# Side-chain swaps in a nanobody against a Rhizoctonia solani inhibitor I9 domain-containing protein

The starting design is a 124-residue nanobody, modelled against an inhibitor I9 domain-containing protein from Rhizoctonia solani mainly through its CDR2 and CDR3 loops.

Target sequence: MSESSTVPILRSPENTIPNQYLVMLKDHGDLASHLAWLQQRDSTLDGEPPKCKVIHQFEQVYKGYAAVLTKPVLEDLTKRDDVESIAEDSRPSW

Starting nanobody: QVQLVESGGGSVQAGGSLRLSCAASGSISSFRILAWFRQAPGKGREGVAVILGGKPRYDAVKGRFTISQDNAKNTLYLQMNSLKPEDTAMYYCAALDGISLRALQLPTDGFQYWGQGTQVTVSS

This is the structural model for those sequences.
């Protein structure tokens, strides 16, 4: 039971990329299973194409992915026990 | 705005140890990503170790180096053990206020703040 463990969304101070997030998994998380869940969650809307888009998967510094996410999917991600952190993606401006 | 200053470099024989420090002029806890990079003569700057949200997340040298931070002292550290001549390089600390896919890929243009570097020389 994980009632007070919602994951905060880390905000970027500037140059955020709209609707694009970094989702970083805990060490025990399984990226393939997580992405299968994401695909199923996004595809529950009848007659509409998927709106979330995984842009890049990474494992070097962190296990996770960059994706365009809808607000409902993002909210569900904050409640998953395999997610360590979520952050707004941004572009270098320097 | 924010200044980073490395120290602790020097010359050491192979097998030796050094501890690098990176002092920040502002609060180090405000940086989401802190990293050490190195640049050997004639080569590009490469990431060596990363700490993200206070947790070490990357180690290019398979456990010989340990990155850590002390928020009370506003200092990032790199403990370098079992040094080899191939570790000879200028070592830089780097920081980003925030997080980005670019920074997680460890190219130099993903990091906003840089120190001037400290030289590490490892002789055989």
């Amino acid at each position: 039971m994980s009632e007070s463990s919602t994951v905060p969304i880390l905000r970027s101070p500037e140059n955020t990329i709209p609707n694009q997030y970094l989702v970083m998994l805990k060490d025990h998380g399984d990226l393939a299973s997580h992405l299968a869940w994401l695909q199923q969650r996004d595809s529950t809307l009848d007659g509409e194409p998927p709106k979330c888009k995984v842009i890049h998967q990474f494992e070097q510094v962190y296990k996770g992915y960059a994706a365009v996410l809808t607000k409902p999917v993002l909210e569900d991600l904050t409640k998953r026990d395999d997610v360590e952190s979520i952050a707004e993606d941004s572009r270098p401006s320097w | 705005q924010v200044q980073l200053v490395e120290s602790g470099g020097g010359s050491v024989q192979a097998g030796g140890s050094l501890r690098l420090s990176c002092a920040a002029s502002g609060s180090i806890s405000s940086f989401r990503i802190l990293a050490w990079f190195r640049q050997a003569p004639g080569k590009g700057r490469e990431g060596v170790a990363v700490i993200l949200g206070g947790k070490p997340r990357y180690d290019a040298v398979k456990g010989r180096f340990t990155i850590s931070q002390d928020n009370a002292k506003n200092t990032l550290y790199l403990q370098m053990n079992s040094l080899k001549p191939e570790d000879t390089a200028m070592y830089y600390c780097a920081a980003l206020d925030g997080i980005s896919l670019r920074a997680l890929q460890l190219p130099t243009d993903g990091f906003q703040y840089w120190g001037q570097g400290t030289q590490v020389t490892v002789s055989s």

CDR3 lies across target strand residues Leu22, Met24, His56, Phe58 and Ala66 and reaches the tail at Pro92 and Trp94. CDR2 meets the target's Gln60–Tyr62 loop and forms salt bridges with its Asp27 and Glu84.

Every structure and outcome here comes from computation rather than measurement. Each mutant is made from, and compared with, the running best. Numbering is sequential along each chain, without an antibody scheme, and residues are the binder's unless assigned to the target.

## Valine in place of Ile99, phenylalanine in place of Leu106

In CDR3, Ile99 packs against target Leu22 and Met24, and Leu106 against target Val61. The model indicates impaired binding and finds no reliable pose. Shortened reach at 99 or an oversized ring at 106 could be responsible.

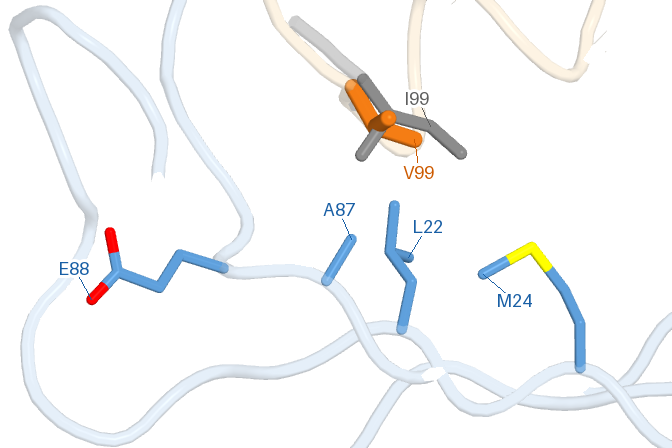
Valine in place of Ile99 near target Leu22 and Met24, with the old side chain gray, the new one orange and target residues blue. Here and below, any dashes link polar atoms that lie close in one sampled model; only those that persist from model to model count as bonds in the text.

## Tyrosine in place of Arg102

Arg102, in CDR3, rests on target Pro92. Against the running best, this mutant is predicted to be weaker. Its placement is uncertain, so a need for arginine's flexibility or charge is only a possibility.

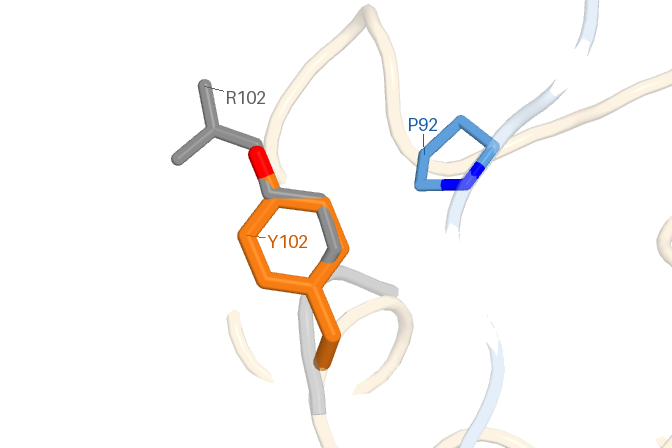
Tyrosine in place of Arg102, laid onto the earlier pose beside target Pro92.

## Glutamine in place of Tyr58, lysine in place of Asp97

CDR2's Tyr58 lies against target Gln60, while CDR3's Asp97 grazes target Pro13. Predicted binding strength shrinks. No dependable pose emerges, and the lost aromatic surface cannot be separated from the charge reversal.

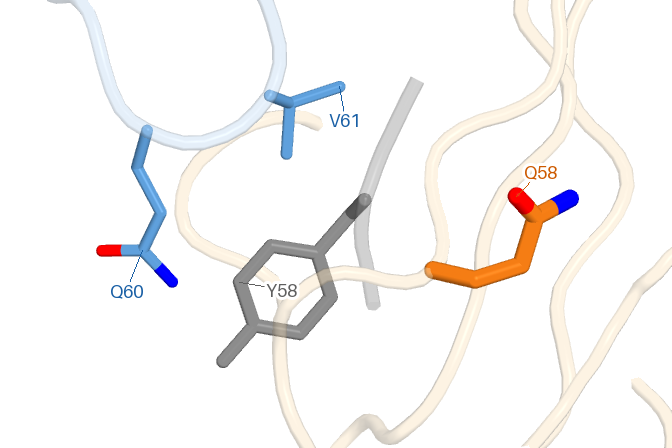
Glutamine in place of Tyr58, laid onto the earlier pose near target Gln60 and Val61.

## Alanine in place of both Ser100 and Leu104

Within CDR3, Ser100 skims target Leu22, Asp89 and Ser90, and Leu104 covers target Phe58 and Val61. Modelled affinity probably sinks below the running best. The complex is poorly defined, perhaps because alanine leaves the hydrophobic patch under 104 uncovered.

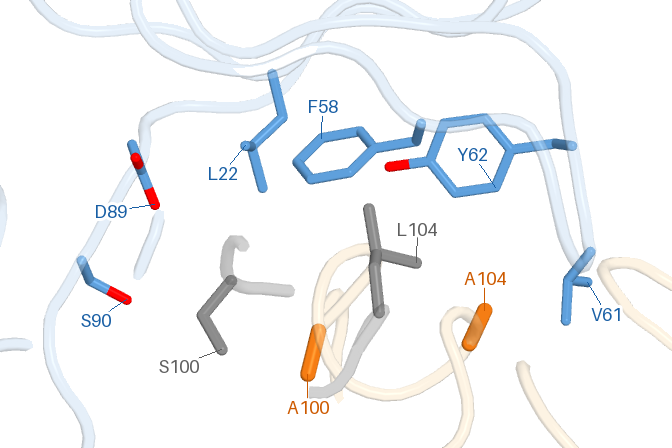
Alanine in place of Ser100 and Leu104, with target Leu22, Phe58, Val61 and Ser90.

## Asparagine in place of Lys55, valine in place of Ile99

CDR2's Lys55 forms a salt bridge with target Asp27, and Ile99 contacts target Leu22 and Met24. The model expects binding to fall. It cannot place the mutant with confidence, and either the missing charge or the shorter side chain could matter.

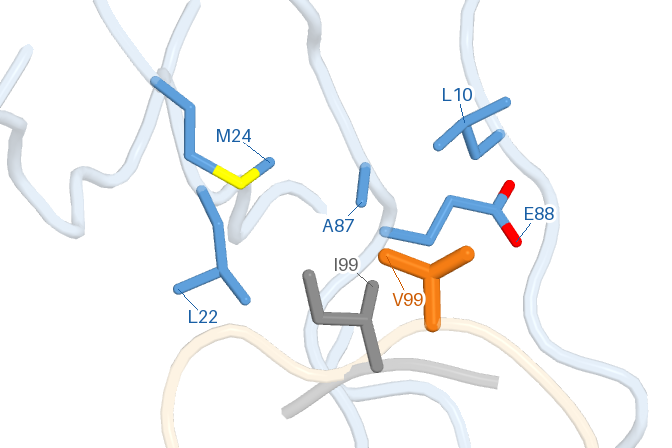
Valine in place of Ile99, laid onto the earlier pose near target Leu22 and Met24.

## Histidine in place of Ser100, isoleucine in place of Leu101

Ser100 makes only glancing contact. Leu101 sits on target His56, Phe58 and Ala66, with a backbone hydrogen bond to target Asp89. The pair is expected to weaken binding. His100 reaches target Pro92 and Trp94, while Ile101 trades target Ala66 for Leu22. Isoleucine's branching may fit the strands less well, though neither swap is isolated.

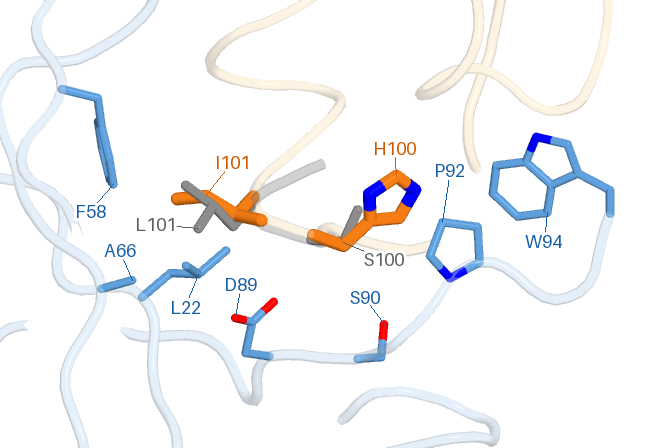
Histidine in place of Ser100 and isoleucine in place of Leu101, with target Phe58, Ala66, Pro92 and Trp94.

## Arginine in place of Asp97, leucine in place of Gln105

These CDR3 residues only brush the target, Asp97 at its Pro13 and Gln105 at its His56. The model indicates improved binding, and both swaps carry forward. Leu105 packs against target His56, Leu101 adds target Leu22, and Arg97 has no lasting contact. Nonpolar surface against the histidine ring is a plausible reason, but arginine may also contribute.

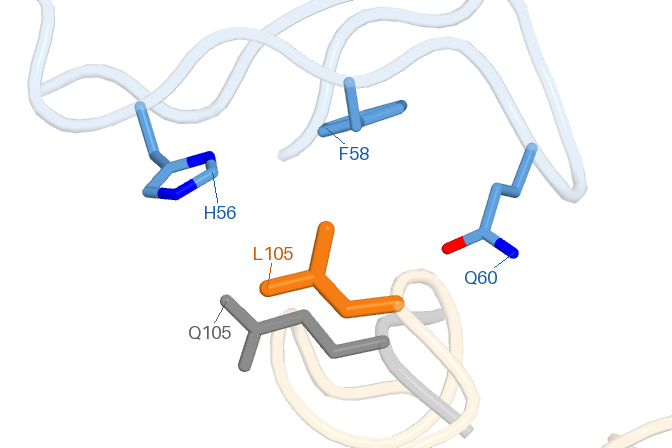
Leucine in place of Gln105, with target His56, Phe58 and Gln60.

## Threonine in place of Pro56, threonine in place of Leu101

CDR2's Pro56 has no stable target contact, whereas Leu101 spans target Leu22, His56, Phe58 and Ala66. The prediction is weaker than the running best. Thr56 stays clear of the target. Thr101 adds a hydrogen bond to target Asp89 but loses target Leu22 and His56, and Phe111 loses its backbone bond to target Trp94. The polar gain apparently fails to repay these losses.

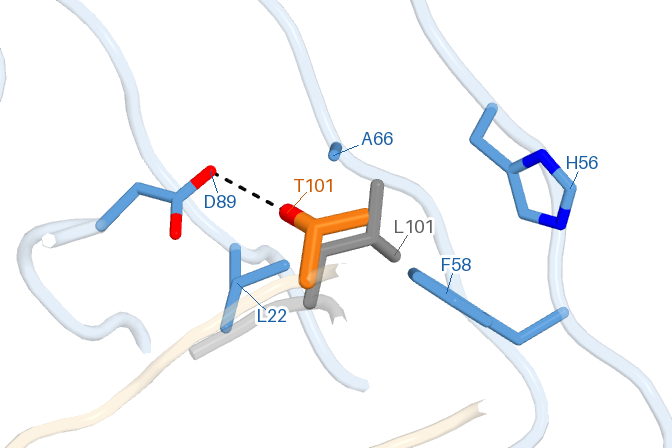
Threonine in place of Leu101, with target Leu22, His56, Phe58, Ala66 and Asp89.

## Isoleucine in place of Ser100, glutamate in place of Pro107

Ser100 skims target Leu22, Asp89 and Ser90, and CDR3's Pro107 has no persistent contact. Predicted binding strength grows sharply, and this mutant becomes the running best. Ile100 nestles against target Ser90, Pro92 and Trp94, while Glu107 makes no regular contact. Hydrophobic packing on the tail is the likelier cause, although the swaps arrive together.

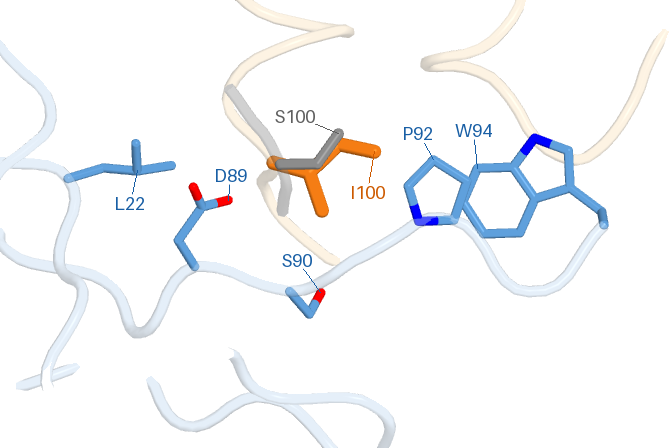
Isoleucine in place of Ser100, with target Ser90, Pro92 and Trp94.

## Alanine in place of Leu105

Leu105 lies against target His56. Modelled affinity probably sinks far below the running best. Ala105 only grazes target His56 and Gln60, and Arg102 leaves target Pro92. This single swap suggests that a methyl group is too short to cover the histidine.

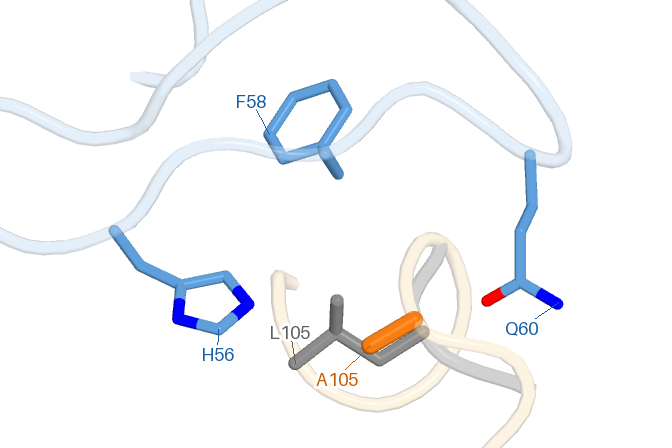
Alanine in place of Leu105, with target His56, Phe58 and Gln60.

## Isoleucine in place of Leu104, asparagine in place of Leu106

Leu104 covers target Phe58 and Val61, and Leu106 meets target Gln60 and Val61. The model expects binding to fall steeply. Ile104 keeps only target Phe58, and Asn106 only target Val61. Tyr58 gains a hydrogen bond to target Gln60, but Arg102 and Asp109 lose their hold on the tail. Altered branching and added polarity may both loosen the fit.

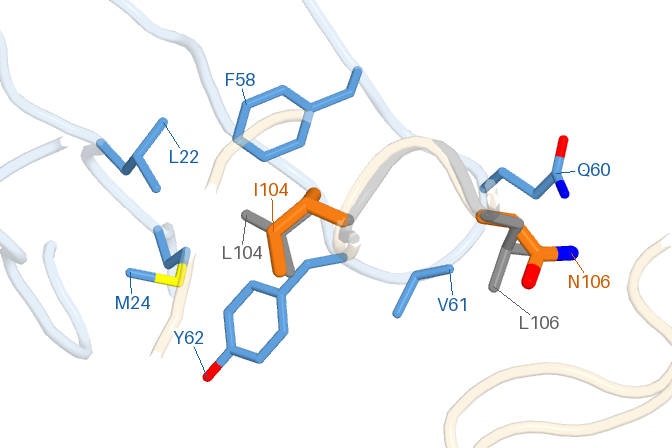
Isoleucine in place of Leu104 and asparagine in place of Leu106, with target Phe58, Gln60 and Val61.

## Valine in place of Leu52

CDR2's Leu52 rests on target Tyr62. The swap is expected to improve binding and is retained. Val52 keeps that contact, and Leu104 now also reaches target Met24. The smaller side chain may let CDR3 settle closer.

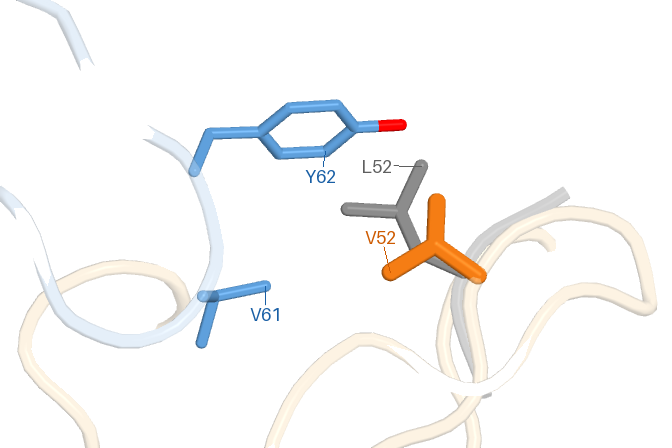
Valine in place of Leu52, with target Val61 and Tyr62.

## Leucine in place of Val52, glutamine in place of Leu105

Val52 touches target Tyr62, and Leu105 target His56. The model indicates impaired binding. Leu52 still meets the tyrosine, but Gln105 merely brushes target His56 and Gln60, and Ile100 loses target Ser90. Both reversions may cost something, with polar glutamine seemingly a poor cover for the histidine.

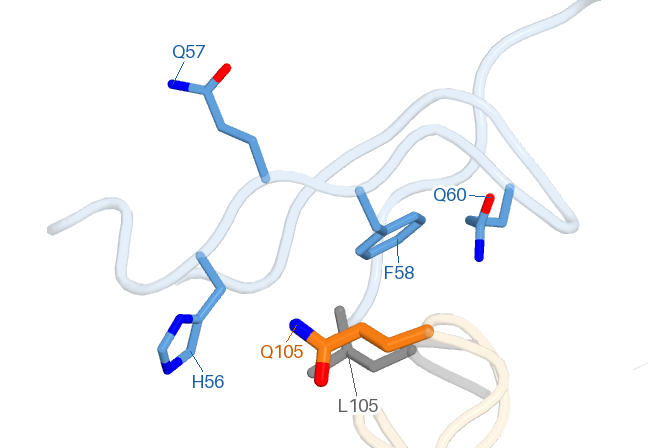
Glutamine in place of Leu105, with target His56, Phe58 and Gln60.

## Histidine in place of Val52, serine in place of Ile100

Val52 contacts target Tyr62, and Ile100 target Ser90, Pro92 and Trp94. Against the running best, the mutant is predicted to be much weaker. The pose shifts, His52 disengages, and Arg57 loses its salt bridge to target Asp27. Ser100 and Ile99 form hydrogen bonds with target Ser90, which apparently cannot compensate for the disruption in both loops.

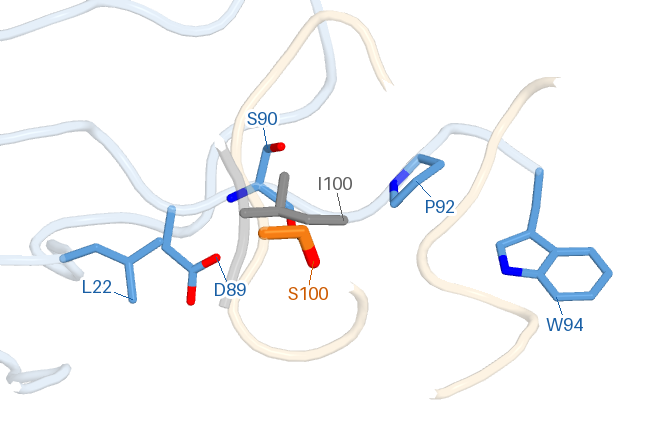
Serine in place of Ile100, with target Ser90, Pro92 and Trp94.

## Histidine in place of both Leu104 and Leu105

Leu104 spans target Met24, Phe58 and Val61, and Leu105 covers target His56. Computed binding strength shrinks greatly. No credible pose remains, perhaps because two polar rings suit this largely hydrophobic surface poorly.

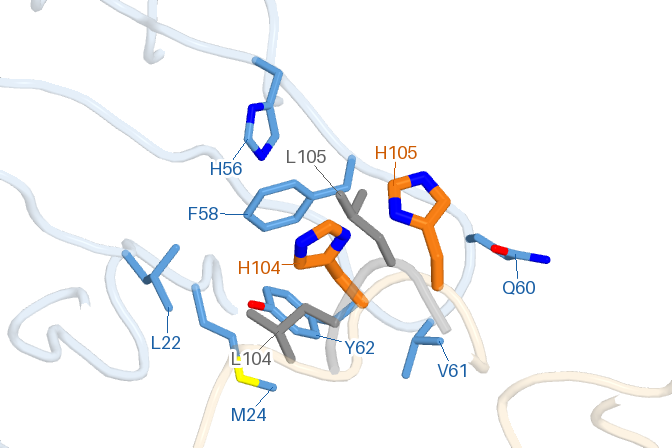
Histidine in place of Leu104 and Leu105, with target Met24, His56, Phe58 and Val61.

## Glycine in place of Leu104

Leu104 bridges target Met24, Phe58 and Val61. Predicted affinity probably sinks far below the running best. Gly104 only skims target Gln60, Ile99 leaves target Met24, and Arg57 loses contacts with target Val61 and Tyr62. The leucine thus seems to brace both loops, though glycine's flexibility may add to the damage.

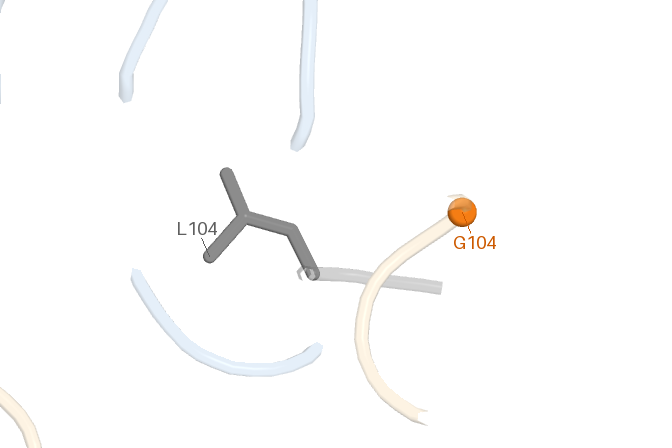
Glycine in place of Leu104, with the old binder laid onto the new pose and no target residue close enough to draw.

## Histidine in place of Arg57, glycine in place of Leu101

CDR2's Arg57 pairs with target Asp27, hydrogen-bonds to the backbone of target Val61, and packs on that residue and target Tyr62. Leu101 covers target Leu22, His56, Phe58 and Ala66. The model expects binding to fall sharply. His57 keeps all but the salt bridge, while Gly101 retains only the backbone bond to target Asp89. Lost charge and lost packing may share the blame.

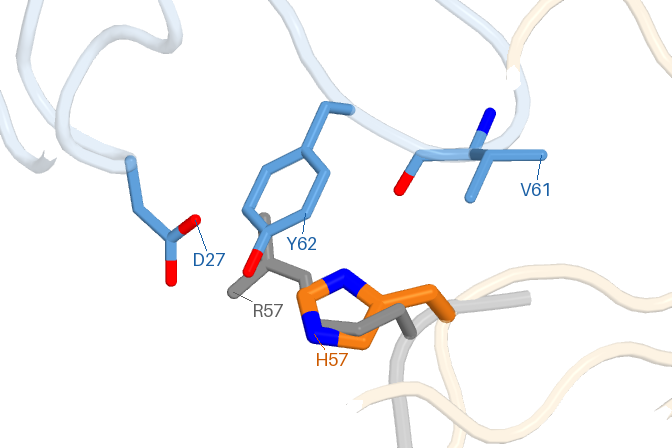
Histidine in place of Arg57, with target Asp27, Val61 and Tyr62.

## Leucine in place of Val52, serine in place of Ile100

Val52 sits on target Tyr62, and Ile100 on target Ser90, Pro92 and Trp94. These swaps are expected to weaken binding. Leu52 keeps the tyrosine contact, but Ser100 no longer packs on the tail and Leu104 loses target Met24. This fits a preference for a compact residue at 52 and a hydrophobic one at 100, without isolating either.

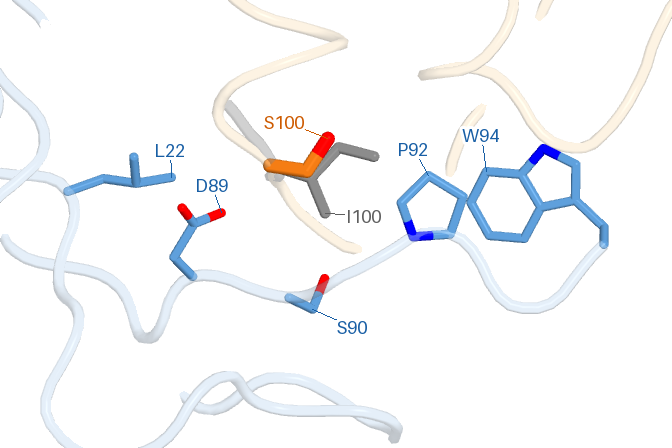
Serine in place of Ile100, with target Leu22, Ser90, Pro92 and Trp94.

## The final design and what the target favors

The best design overall carries Val52, Arg97, Ile100, Leu105 and Glu107. Its interface is confidently modelled, and it is predicted to bind far better than the start.

Final nanobody: QVQLVESGGGSVQAGGSLRLSCAASGSISSFRILAWFRQAPGKGREGVAVIVGGKPRYDAVKGRFTISQDNAKNTLYLQMNSLKPEDTAMYYCAALRGIILRALLLETDGFQYWGQGTQVTVSS

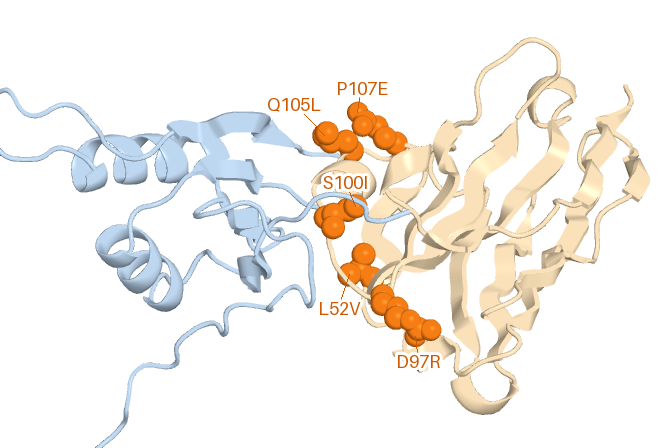
The final complex, with the target pale blue, the binder pale orange and side chains that differ from the start as orange spheres.

The predictions favor a run of aliphatic CDR3 side chains. Single swaps support Leu104 over target Met24, Phe58 and Val61, and Leu105 against target His56. Paired swaps point less directly to Leu101 on the target's strands, Ile100 on its Pro92 and Trp94, Ile99 on its Met24 and Leu106 on its Gln60 and Val61.

In CDR2, the predictions favor compact Val52 beside target Tyr62 and, more tentatively, Arg57 paired with target Asp27 and Tyr58 on the target's Gln60–Val61 loop. Backbone hydrogen bonds to target Asp89 and Trp94 complete the interface, while Arg97 and Glu107 have no demonstrated role.

The changes to avoid, on these predictions, are shortening the CDR3 leucines, altering their branching, making them polar, or putting tyrosine at 102. No mutant that trades hydrophobic packing for a new hydrogen bond comes out ahead.